# Nanobody mutations against a glutathione S-transferase family protein

The target is a glutathione S-transferase family protein from Sphingomonadales: MKLYNSIGPSPRIVRMAAAEKGIALDLVEIDIMGGECRRDPYMAEVNPLGALPALETDAGQIITEVLAIGEYFEELVPSPPLIGTTPEKRAEARMWARRIDLGFATPLTLGFRAAEGRPMFEPRLIVAPEEAAPSLKAMAFWTLDFLNRQCAARDYVAGATPTMGDILLLAFVDFAKAVGMDPIGERAWLAAWHARMSARPSAAA

The starting nanobody, numbered sequentially like the target, is: QVQLQESGGGLVQPGGSLRLSCAASGTGSNSPALGWYRQAPGKERELVASILGDTITRYAESVEGRFTISRDNVKNTLYLQMNSLKPEDTAMYYCRDYVSDSWGQGTQVTVSS

All structures and binding changes here come from a computer model assessing predicted interfaces, and none is measured.

## CDR2 and its neighbouring loops

Q: Binder T55, in CDR2, only grazes target A178. What does T55V do?

A: Predicted affinity decreases, and the model finds no reliable pose. So faint a contact does not explain the loss. The starting design remains the incumbent, the best so far.

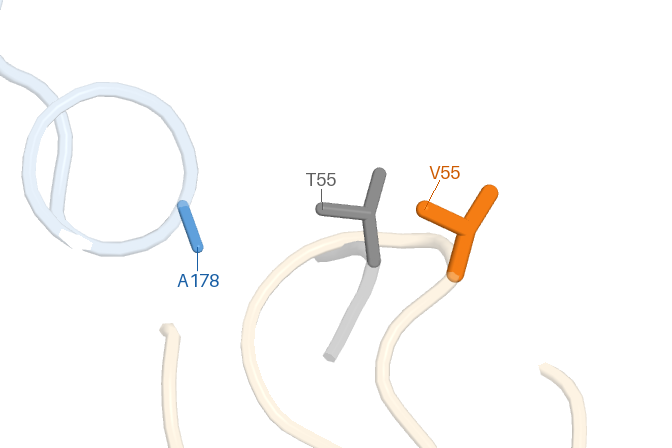
T55V beside target A178, with the old side chain gray, the new one orange and target residues blue. The close-ups each come from a single predicted structure, whose polar contacts are dashed; the text follows the consensus of the predictions, so the two can differ.

Q: Binder A33, in CDR1, rests on target M33. In CDR2, I56 touches target I7 and A178, while R58 meets target S6 and I7, forms a salt bridge with E29 and lies near the like-charged R15. How do A33M, I56D and R58D fare together?

A: Computed binding goes down, with no dependable pose. Aspartates may suit neither the nonpolar I7 nor the acidic E29, but no single mutation can be blamed.

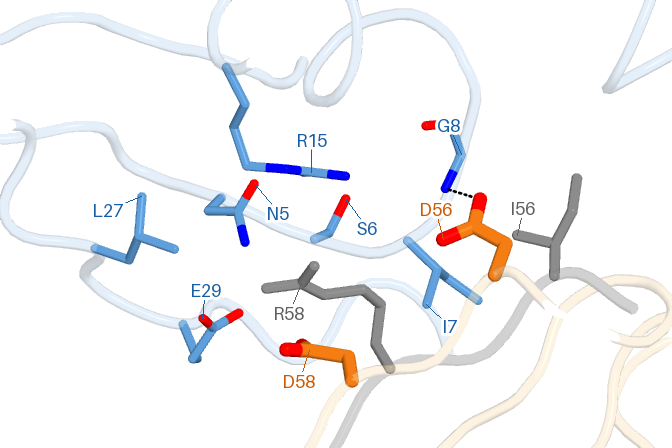
R58D and I56D near target I7, R15 and E29.

Q: Binder G53, in CDR2, just brushes target A178. What follows from G53N?

A: Predicted affinity falls sharply, and the placement becomes uncertain. There may be little room for a side chain, or the loop may need a backbone shape that glycine adopts easily.

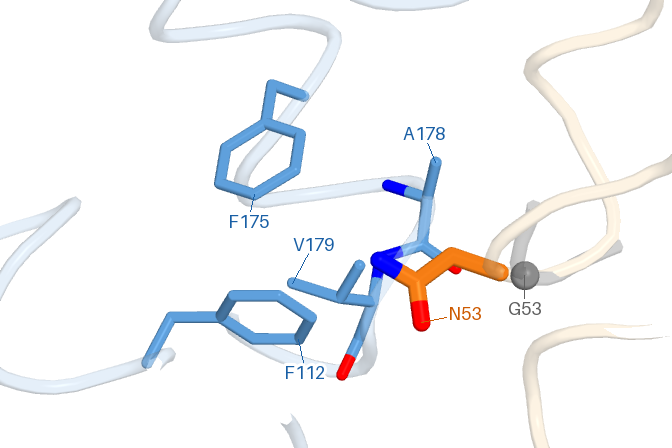
G53N laid onto the earlier pose, near target F175, A178 and V179.

Q: Beside G53, binder L52 lies against target F175 and V179, and in CDR3, V99 touches target P119. What about L52M, G53K and V99I together?

A: The combination is expected to reduce affinity greatly, and no convincing pose emerges. Losing the glycine could be enough, though the other mutations may contribute.

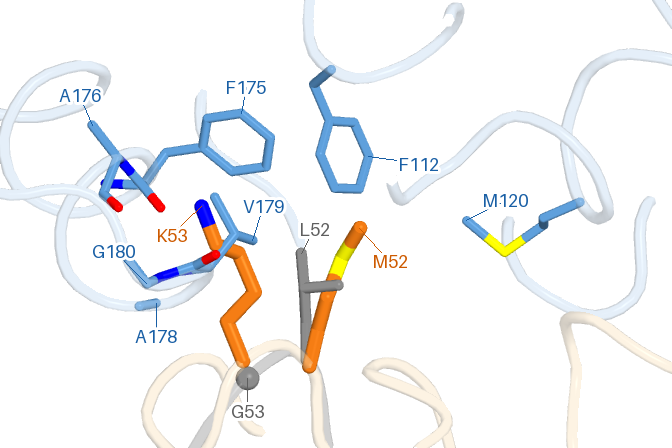
L52M and G53K laid onto the earlier pose, near target F175, A178 and V179.

Q: How does G53Y, an aromatic ring in place of the glycine skimming target A178, compare?

A: Computed binding drops steeply, again without a settled pose. Polar, charged and aromatic replacements have all fared poorly, suggesting that the trouble is having a sizeable side chain here.

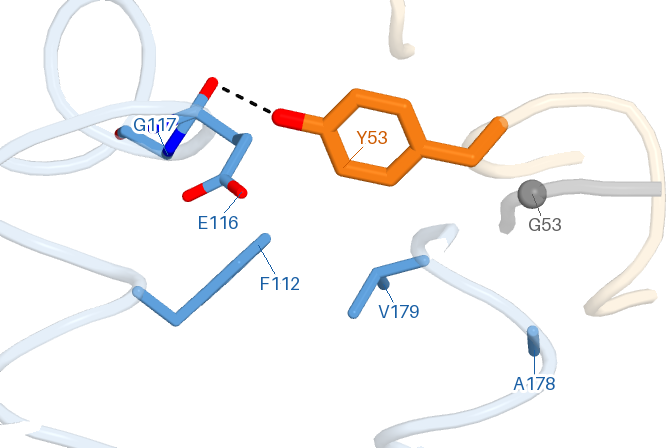
G53Y near target F112, E116, A178 and V179.

## CDR3 and the far end of CDR2

Q: Binder Y98, in CDR3, covers target M33, G34 and M120. What is the effect of Y98I?

A: Predicted affinity decreases greatly, and the model cannot place the binder with confidence. A broad ring probably spans the two methionines in a way that a shorter, branched side chain cannot.

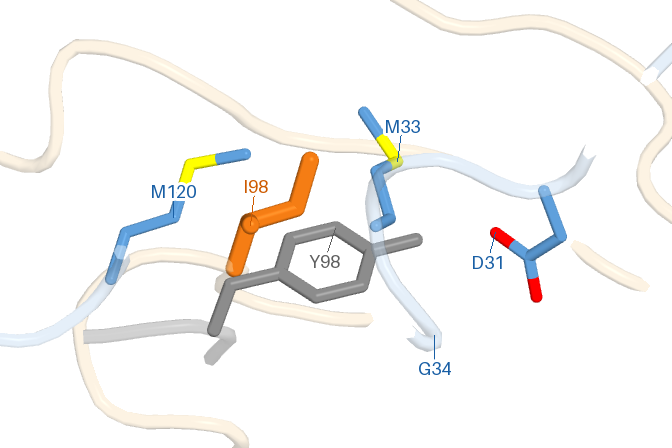
Y98I near target M33, G34 and M120.

Q: Binder R58 touches target S6 and I7 and pairs with E29, close to R15. What happens with R58S alone?

A: Predicted affinity holds about steady, so the incumbent stays. S58 touches target I7 and hydrogen-bonds to E29. Binder L52 gains target I7, while Y98 loses G34 and V99 loses P119. The salt bridge seems dispensable, perhaps because repulsion from R15 offsets it.

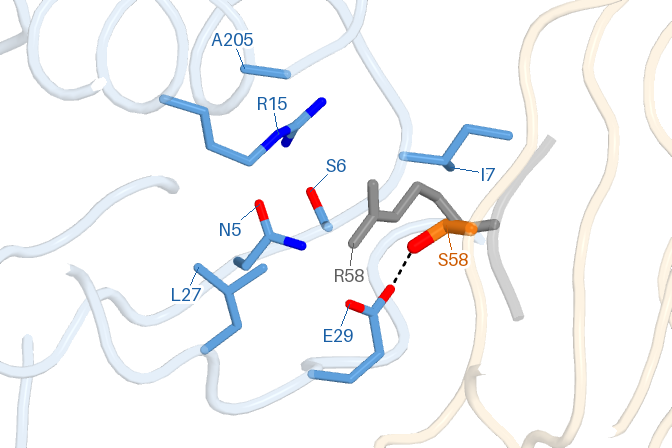
R58S near target I7, R15 and E29.

Q: Binder P32, in CDR1, has no lasting target contact, R58 pairs with target E29, and Y98 covers target M33, G34 and M120. Where do P32S, R58K and Y98S lead?

A: Computed binding goes far down, leaving no trustworthy pose. Removing the tyrosine ring is a plausible cause, given Y98I, but the three effects cannot be separated.

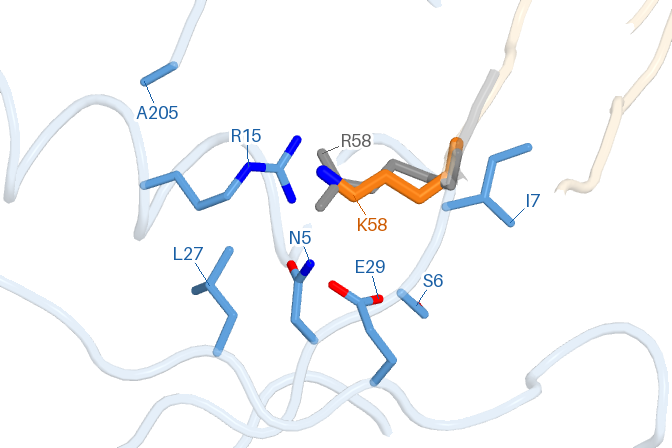
R58K near target R15 and E29.

Q: Binder I56 touches target I7 and A178, R58 pairs with target E29, and D101, in CDR3, makes no steady contact. What do I56F, R58T and D101R bring?

A: They are expected to enhance affinity, and this design becomes the incumbent. F56 contacts target I7, G8, P9, R12, D174, F175 and A178. T58 lies against target S6, I7 and E29, hydrogen-bonding to the last, and R101 reaches target P123.

Elsewhere, binder S50 and L52 gain target I7, and V99 gains M120. Binder A33 loses target M33, L52 loses V179, and Y98 loses G34. The ring's wide reach may drive the gain, though this design alone cannot assign credit.

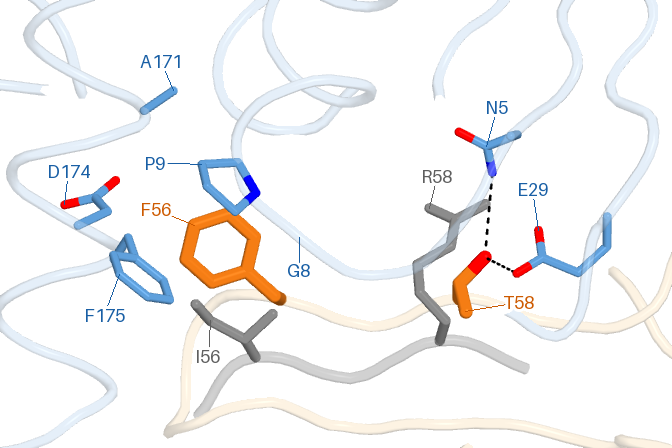
I56F and R58T near target P9, E29, D174 and F175.

## CDR2 between target I7, E29 and D174

Q: In the new incumbent, binder T55 rests against target D174. What does T55V do here?

A: Predicted affinity rises, and the mutation is carried forward. V55 has no steady target contact, so the contacts do not explain the gain. The same mutation was unfavorable in the starting design, so its effect apparently depends on its surroundings.

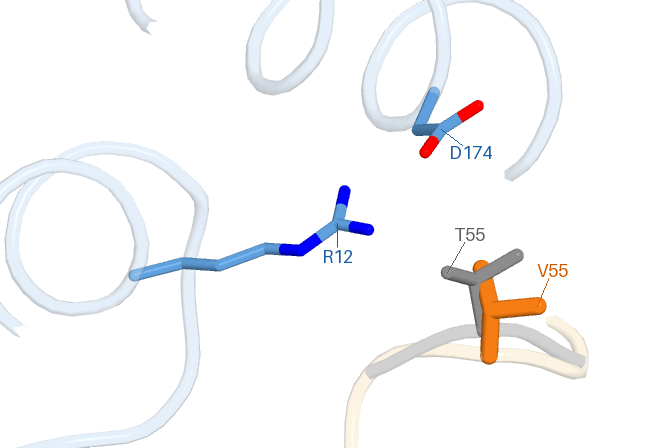
T55V near target R12 and D174.

Q: Binder T58 now hydrogen-bonds to target N5 and E29 and also touches S6 and I7. How does T58I fare?

A: Predicted affinity falls a long way. The binder adopts a different pose, with I58 against target P119 and M120. Isoleucine has no hydroxyl to offer E29, which may remove an anchor for the earlier orientation.

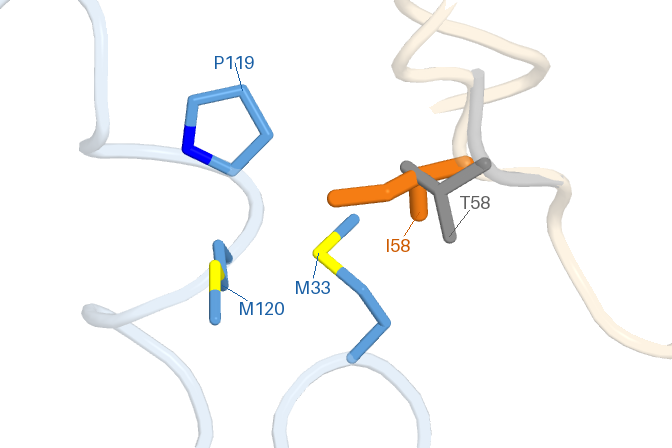
T58I near target P119 and M120, with the old binder laid onto the new pose.

Q: Binder F56 reaches from target I7, G8, P9 and R12 across to D174, F175 and A178. What comes of the reversion F56I?

A: It is expected to reduce affinity severely, and no clear pose remains. Isoleucine served in the starting design but probably fills too little of this site in the present one. Tested alone, position 56 shows how much the incumbent relies on phenylalanine.

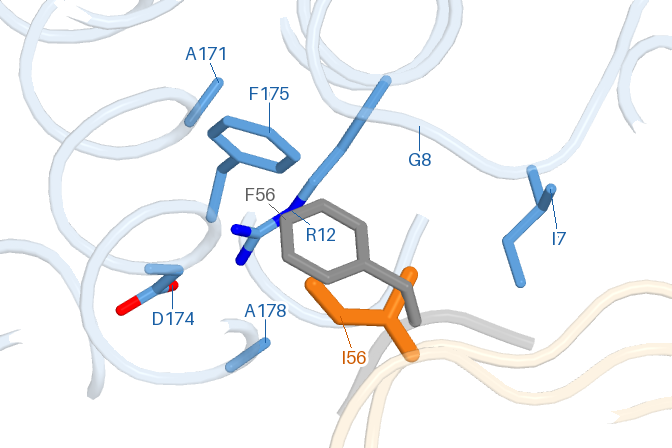
F56I among target I7, R12, D174 and F175.

Q: Binder S50, in CDR2, sits against target I7. What results from S50L?

A: Computed binding goes down sharply, with no secure placement. Although leucine matches I7 chemically, it is probably too bulky for a space that serine already spans.

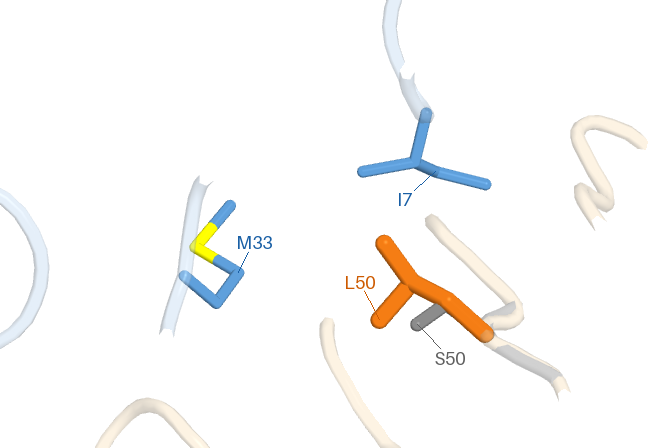
S50L laid onto the earlier pose, near target I7 and M33.

Q: The neighbours of binder F56 include target I7, R12, D174 and F175. What does F56R do?

A: Predicted affinity decreases steeply, and the pose is left undetermined. Arginine could in principle pair with D174, but it would also put charge near R12 and among nonpolar groups that likely prefer a ring.

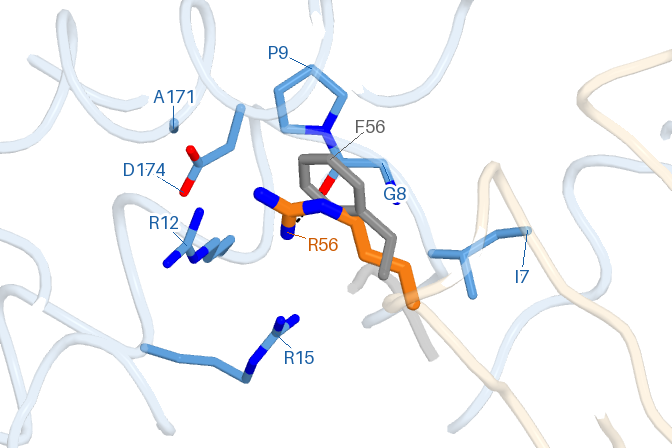
F56R near target I7, R12 and D174.

Q: Binder T58 touches target S6 and I7 and hydrogen-bonds to N5 and E29. What about T58S?

A: Predicted affinity increases, making this the incumbent. S58 keeps the I7 contact and the E29 hydrogen bond but loses N5 and S6. Fewer contacts do not explain a gain, though shedding a methyl group may ease the fit. Serine brought no advantage over arginine in the starting design, so context may matter here too.

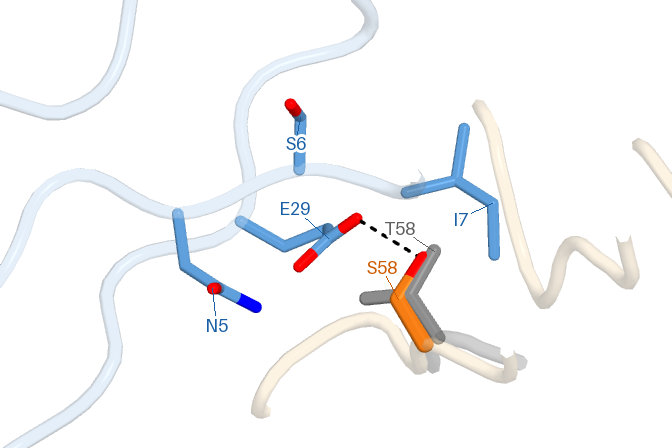
T58S near target N5, I7 and E29.

## The whole interface

The best design carries T55V, I56F, R58S and D101R. Its modelled interface is confident, and its predicted affinity is far above that of the start.

Its sequence is: QVQLQESGGGLVQPGGSLRLSCAASGTGSNSPALGWYRQAPGKERELVASILGDVFTSYAESVEGRFTISRDNVKNTLYLQMNSLKPEDTAMYYCRDYVSRSWGQGTQVTVSS

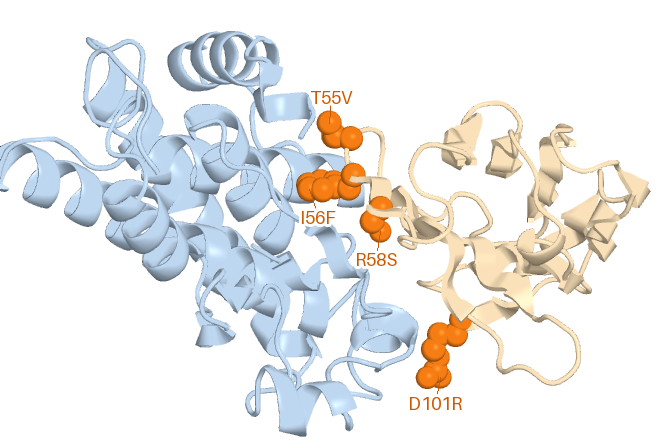
The final complex, with the target pale blue, the binder pale orange and side chains that differ from the start as orange spheres.

The predictions favor a binder that surrounds target I7 with CDR2: phenylalanine at 56 bridging to the D174–A178 helix, a small residue at 50, and a small hydroxyl side chain at 58 bonding to target E29. They also favor glycine at 53 and tyrosine at 98, over target M33 and M120. Valine at 55 helps only in the later background, and R101, never tested alone, has no steady final contact.

Binder L52 meets target I7, F175 and A178, binder A33 and V99 touch target M120, and framework Y37 and L47 hold target D31, Y37 by a hydrogen bond. None of these is tested individually.

The predictions argue against bulk at 50 or 53, a smaller or charged residue at 56, isoleucine at 58, and giving up the ring at 98.